The target is Protein G10 from the Solanoideae, a subfamily of the nightshades.

Target sequence: MPKVKTNRVKYPEGWELIEPTLSELQAKMREAENDPHDGKRKCEALWPIFKIAHQKSRYIFDLFHRRKEISKELYEFCMDQGYADRNLIAKWKKPGYERLCCLRCMQPRDHNFQTTCVCRVPQHLREEKVIECVHCGCKGCASGD

The starting design, a 63-residue minibinder: PSLENMELVKLVFRKYRNGLSDDELRDVFYSLVQFLDEDFSDEEFDEEFEEFKEEYEEFLRNQ

The site spans several target helices and loops. It offers nonpolar side chains at Leu46, Ile49 and Phe50, charged ones at Glu33, Lys42 and Arg104, and backbone groups available for hydrogen bonding. The binder faces it with two helices and their adjoining loops. Every structure and binding effect described here comes from computation rather than measurement.

## Variant 1

If K15E+D37L is made in the starting design, would you expect a stronger or weaker binder?

Weaker, by prediction. Binder Lys15, on the first helix, hydrogen-bonds to the backbone of target Ala32 and Asp35 and lies against Glu33, while binder Asp37, in a loop, touches target Leu103. Glutamate cannot donate those bonds and may repel Glu33, but the variant has no reliable pose, and either change could be responsible. The starting design remains the current lead.

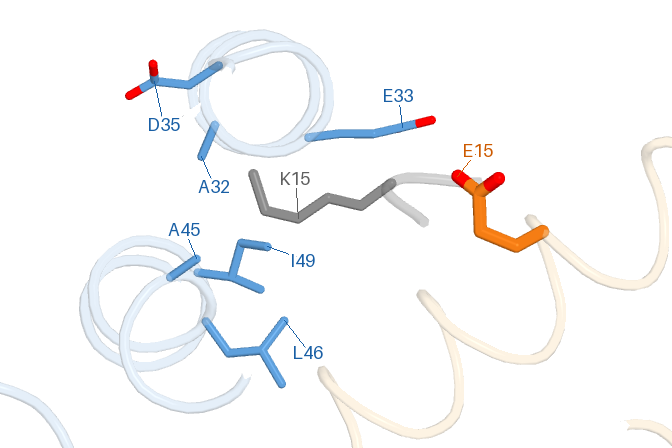
K15E overlaid on the earlier pose near target Ala32, Glu33 and Asp35, with the old side chain gray, the new one orange and target residues blue. The close-ups each come from a single predicted structure, whose polar contacts are dashed; the discussion ignores those that don't recur across predictions.

## Variant 2

How does L3M compare with the current lead in predicted affinity?

It matches the lead closely. Leucine and methionine both rest against target Gln81, so this binder loop position seems to accept either nonpolar chain. Binder Val28 loses contact with target Lys42, and the change is not kept.

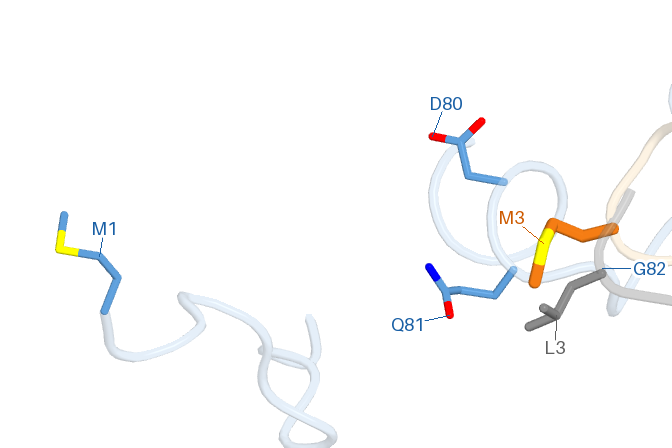
L3M beside target Asp80, Gln81 and Gly82.

## Variant 3

Is L11S+D37G predicted to strengthen or weaken binding?

It is predicted to strengthen it, and becomes the current lead. On the binder's first helix, Leu11 touches target Met29, Glu33 and Ile49. Serine gives up Ile49 but hydrogen-bonds to Glu33, a natural partner for a hydroxyl. Binder Gly37 only grazes target Leu103 and Gln107. Elsewhere, binder Arg17 gains a hydrogen bond to target Asn34, while the second helix loses some packing. Neither change can be credited alone.

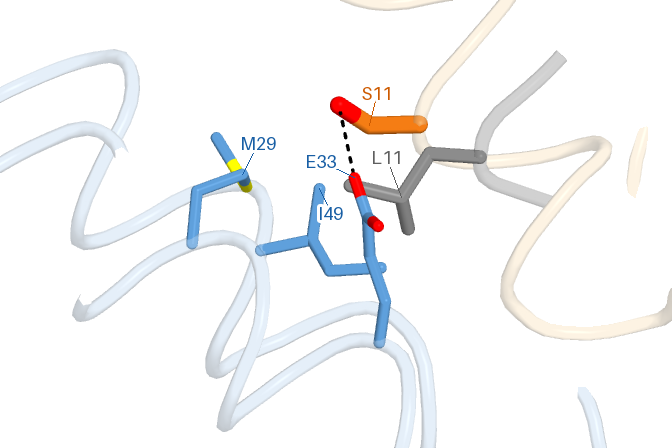
L11S beside target Met29, Glu33 and Ile49.

## Variant 4

Does S11N+F35W compromise predicted recognition of the target?

Yes, severely, and the lead stands. Binder Ser11 bonds to target Glu33, and binder Phe35, on the second helix, sits against target Phe50 and Cys102. Both replacements are larger and may crowd these partners, though no dependable structure emerges to show it.

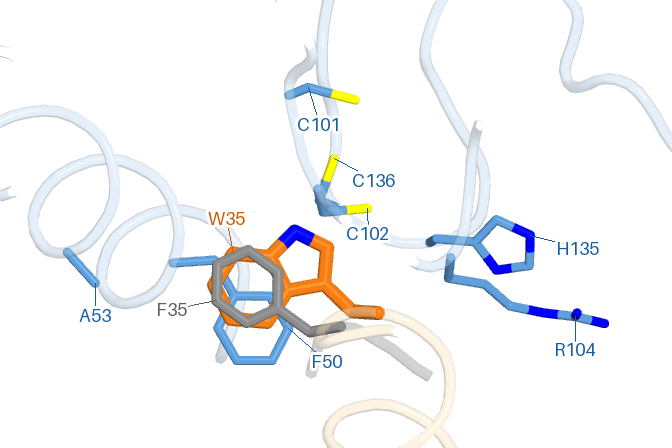
F35W overlaid on the earlier pose near target Phe50, Ala53 and Cys102.

## Variant 5

Does V12K do anything to modelled binding at all?

Yes, it weakens it greatly and is dropped. Val12, on the binder's first helix, makes a nonpolar contact with target Leu46. The variant cannot be placed with confidence, but lysine would probably push a long, charged chain into hydrophobic surroundings.

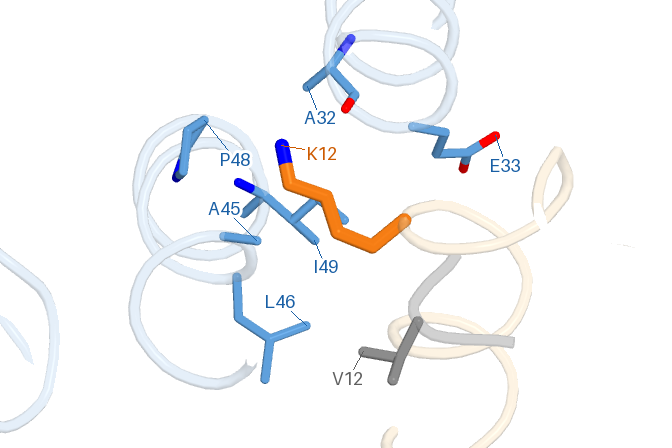
V12K overlaid on the earlier pose near target Ala45, Leu46 and Ile49.

## Variant 6

Does Q34Y confer improved recognition of the target?

No, predicted recognition worsens sharply, so the lead is unchanged. Gln34, on the binder's second helix, lies along target Arg104, and their backbones share a hydrogen bond. A rigid aromatic ring may not fit that close approach, although the variant's own contacts are uncertain.

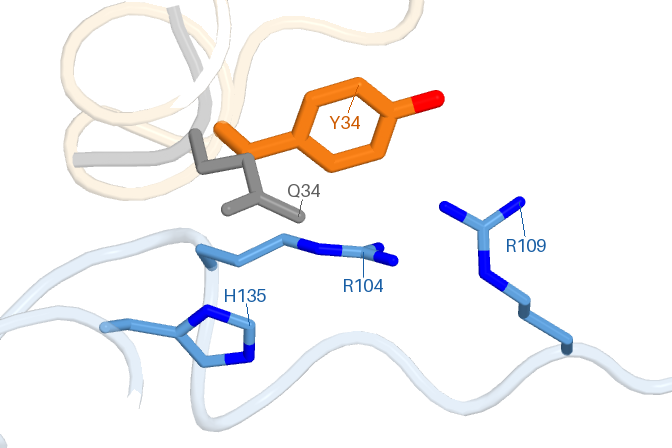
Q34Y overlaid on the earlier pose near target Arg104, Arg109 and His135.

## Variant 7

With S11M+G37N, would you expect a stronger or weaker binder?

Far weaker, by prediction, and neither change is kept. Methionine lacks the hydroxyl that binder Ser11 offers target Glu33. Binder Gly37 hardly meets the target, but may allow a loop shape that asparagine adopts less readily. Without a trustworthy pose, both explanations remain open.

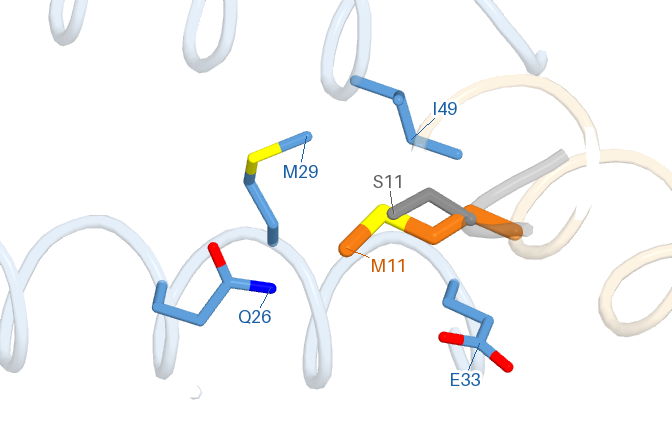
S11M with target Gln26, Met29, Glu33 and Ile49.

## Variant 8

How does V12H compare with the current lead in computed affinity?

It falls far short and is set aside. The contact between binder Val12 and target Leu46 gives way to no well-defined complex. Histidine, like lysine, is larger and more polar than valine, which suggests that this spot needs a compact nonpolar side chain.

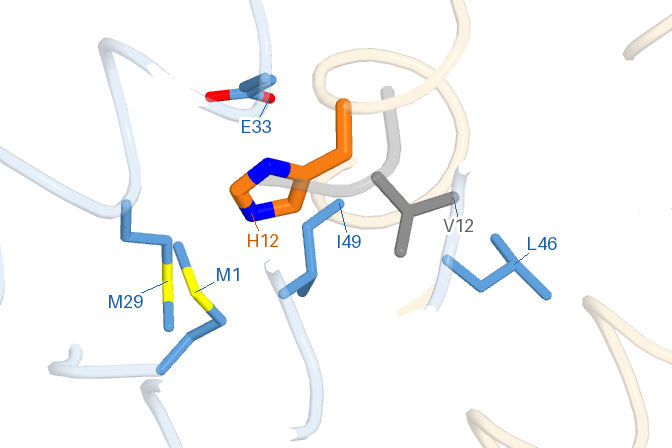
V12H with target Glu33, Leu46 and Ile49.

## Variant 9

Is E24V+Q34I predicted to strengthen or weaken binding?

It is predicted to weaken it greatly, leaving the lead in place. On the binder's second helix, Glu24 touches target Lys42 and Gln34 meets target Arg104. Valine removes a negative charge near that lysine, and both new residues branch close to the backbone, which helices tend to disfavor. Either effect could explain why no convincing pose appears.

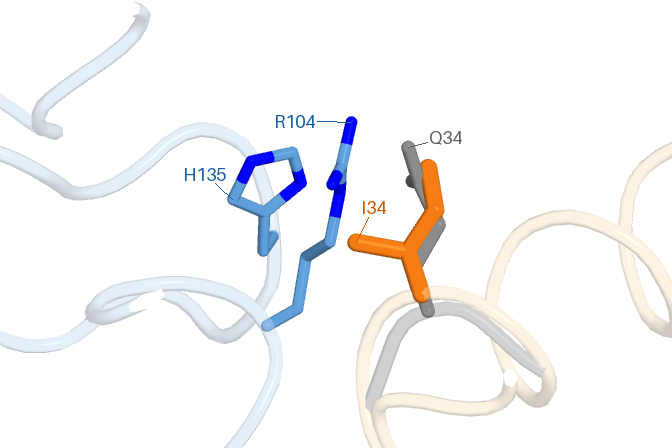
Q34I overlaid on the earlier pose near target Arg104 and His135.

## Variant 10

Does L8D+R14E compromise predicted recognition of the target?

Yes, badly, and the pair is discarded. On the binder's first helix, Leu8 brushes target Ile49 and Ala53, while Arg14 forms a salt bridge with target Glu33. The variant's placement is unresolved, but aspartate would bring charge toward a nonpolar patch, and glutamate could turn attraction to Glu33 into repulsion.

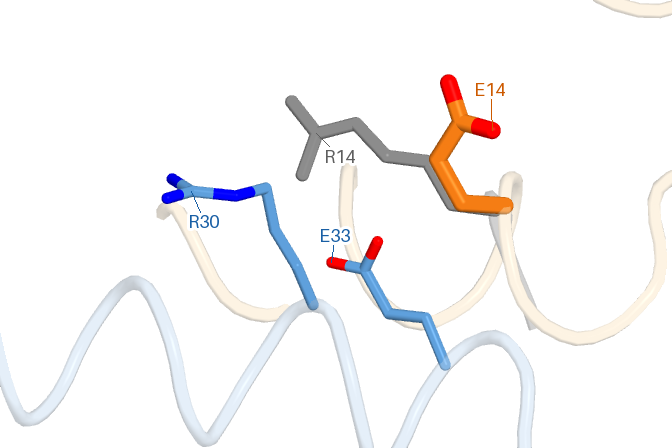
R14E with target Arg30 and Glu33.

## Variant 11

Does R17Y+Q34F do anything to modelled binding?

Yes, it weakens it drastically, and the lead holds. Binder Arg17, in a loop, hydrogen-bonds to target Asn34, and binder Gln34 lies against target Arg104; the new contacts cannot be assigned reliably. Given Q34Y, an aromatic ring at position 34 is a plausible cause, though losing Arg17 may contribute.

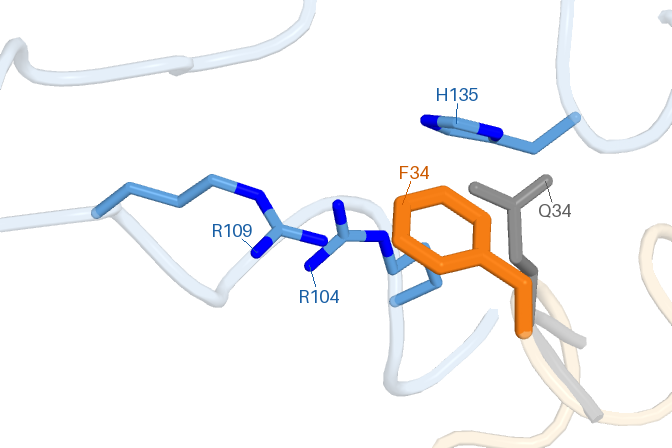
Q34F overlaid on the earlier pose near target Arg104, Arg109 and His135.

## Variant 12

Does Y16F confer improved recognition of the target?

Yes, predicted recognition improves greatly, making this the current lead. Binder Tyr16, in the loop between the helices, touches target Leu46 and hydrogen-bonds to the backbone of Lys42. Phenylalanine forfeits that bond but nestles among target His37, Lys42, Ala45 and Leu46, and binder Val28 regains contact with Lys42. Removing the hydroxyl apparently lets the ring settle more snugly, which outweighs the lost bond.

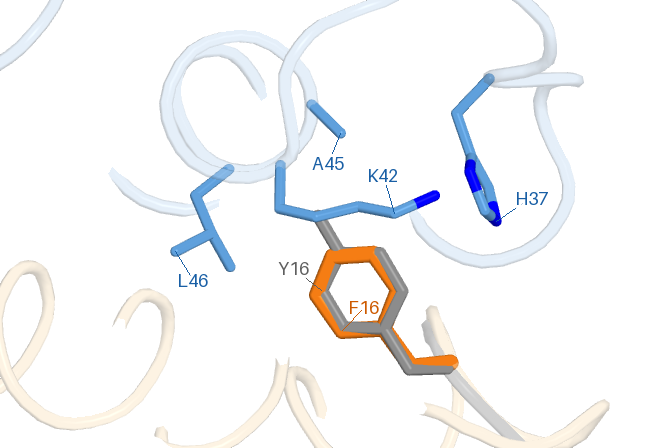
Y16F beside target His37, Lys42, Ala45 and Leu46.

## Variant 13

If K15E+F16Y is made, would you expect a stronger or weaker binder?

Much weaker, by prediction, so the lead is retained. No reliable pose remains. Restoring tyrosine reverses the favorable change at binder position 16. Glutamate probably adds to the cost, since it cannot reproduce binder Lys15's bonds to the backbone of target Ala32 and Asp35, but its share is unknown.

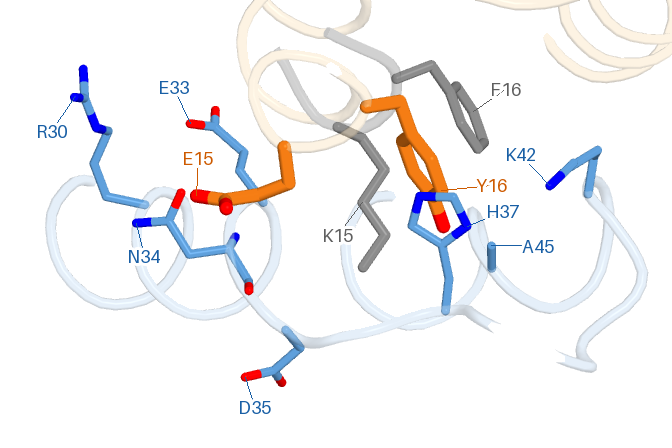
K15E+F16Y overlaid on the earlier pose near target Glu33, Asp35, His37 and Lys42.

## Variant 14

How does E4S+F35Y compare with the current lead in predicted affinity?

It outperforms the lead and replaces it. Binder Tyr35 keeps phenylalanine's contacts with target Phe50, Ala53 and Cys102, and adds hydrogen bonds to the backbone of Phe50 and His54. Binder Glu4, in a loop, has no consistent partner, and serine there merely skims target Asn87. Next door, however, binder Asn5 gains hydrogen bonds to target Asp85 and the Gly82 backbone. These gains seem to outweigh losses elsewhere, including binder Lys15's contact with target Ile49, and either change may drive the result.

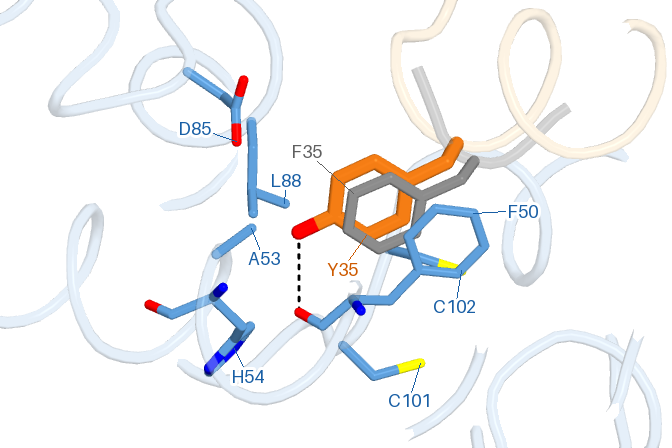
F35Y beside target Phe50, Ala53, His54 and Cys102.

## Variant 15

Is S11K+K15Q predicted to strengthen or weaken binding?

It is predicted to weaken it, and is not carried forward. Binder Lys11 still touches target Met29 and Glu33 but lacks serine's hydrogen bond. Binder Gln15 bonds to the backbone of target Ala45 in place of Ala32 and Asp35. The changes are not separated, but together they suggest that well-placed hydrogen bonds matter more than simply having a positive charge near Glu33.

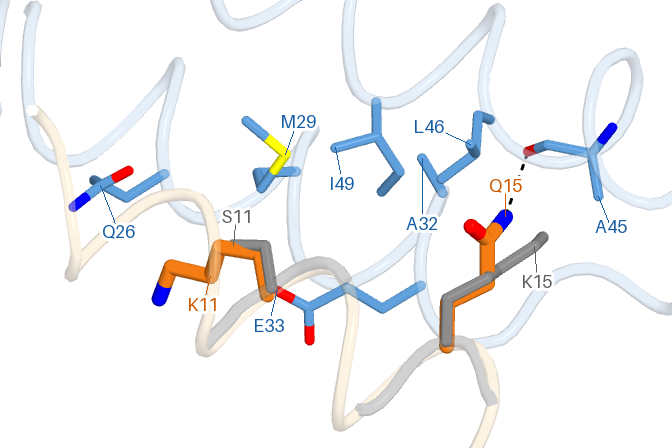
S11K+K15Q beside target Met29, Ala32, Glu33 and Ala45.

## Variant 16

Does Y30I+S31L compromise predicted recognition of the target?

No, it is essentially unaffected, and the lead stays. On the binder's second helix, Ile30 loses tyrosine's contact with target Arg104. Binder Leu31 reaches target Lys42, Cys43 and Leu46, whereas serine makes only glancing contacts, and binder Glu24 gains a salt bridge with Lys42. Gains and losses may cancel.

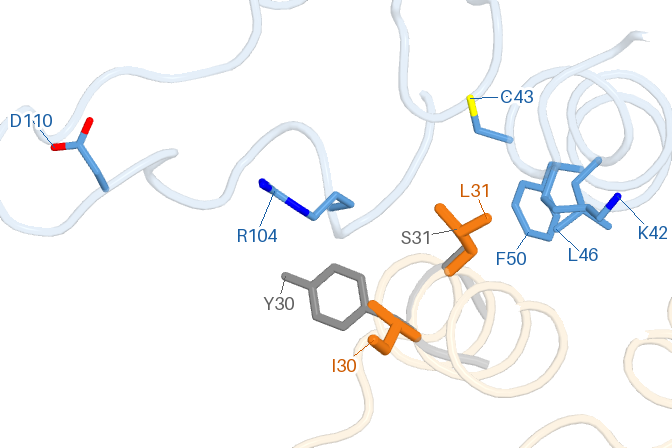
Y30I+S31L with target Lys42, Cys43, Leu46 and Arg104.

## Variant 17

Does Q34L do anything to modelled binding at all?

Not really; it is neutral, and glutamine is retained. Binder Leu34 preserves both the packing and the backbone hydrogen bond with target Arg104, so the side-chain amide appears dispensable. Leucine is neither aromatic nor branched next to the backbone, which may distinguish it from tyrosine, phenylalanine and isoleucine, though those results come from an earlier lead.

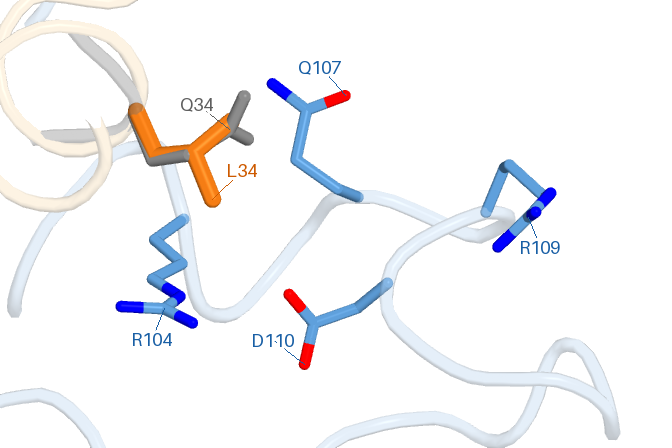
Q34L with target Arg104, Gln107 and Arg109.

## Variant 18

Does R14M confer improved recognition of the target?

No; predicted recognition is about the same, and the change is not adopted. Binder Met14 still lies against target Glu33 but loses arginine's salt bridge. It also removes a positive charge near target Arg30, while binder Arg17 gains a bond to the Glu33 backbone and binder Leu8 meets target Phe50. These effects may offset the loss.

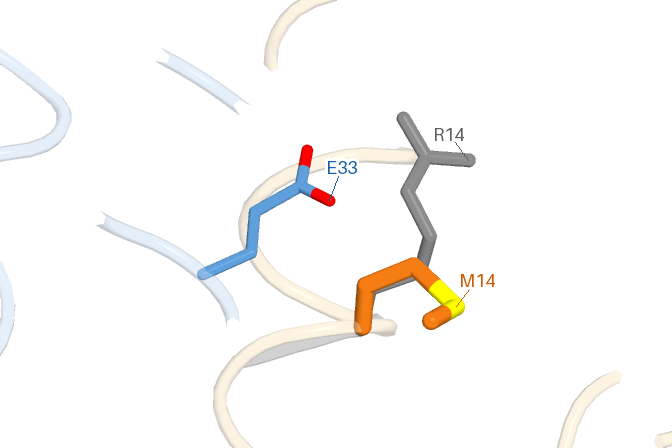
R14M beside target Glu33.

## What the predictions favor

The best design overall carries E4S+L11S+Y16F+F35Y+D37G. It is predicted to bind far better than the starting design, with a confidently modelled interface.

Its sequence: PSLSNMELVKSVFRKFRNGLSDDELRDVFYSLVQYLGEDFSDEEFDEEFEEFKEEYEEFLRNQ

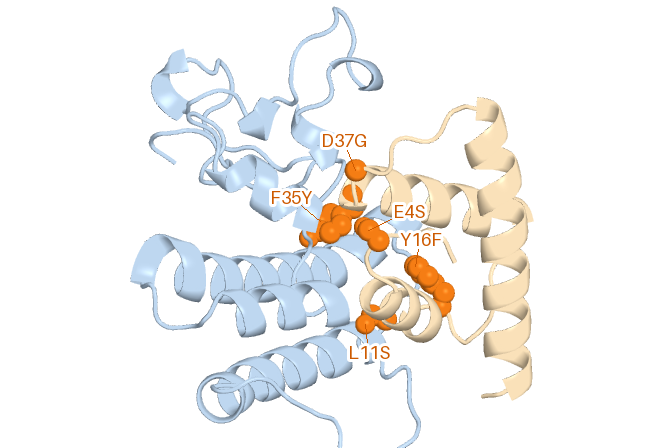
The whole final complex, with the target pale blue, the binder pale orange and side chains that differ from the start as orange spheres.

The clearest preferences come from single changes. The predictions favor compact, nonpolar valine at binder position 12 against target Leu46, and phenylalanine over tyrosine at binder position 16, among target His37, Lys42, Ala45 and Leu46. At binder position 34, glutamine or leucine suits the close approach to target Arg104.

Paired changes give more tentative support to hydrogen bonding from binder Ser11 to target Glu33, from binder Lys15 to the backbone of target Ala32 and Asp35, and from binder Tyr35 to the backbone of target Phe50 and His54. Small residues at binder loop positions 4 and 37 accompany predicted gains, while positions 3 and 14 tolerate methionine.

On the binder, the predictions argue against larger polar side chains at position 12 and aromatic rings at 34. Less certainly, they disfavor tryptophan at 35 and acidic residues at 8, 14 and 15, where a negative charge would face the target's nonpolar patch or its Glu33.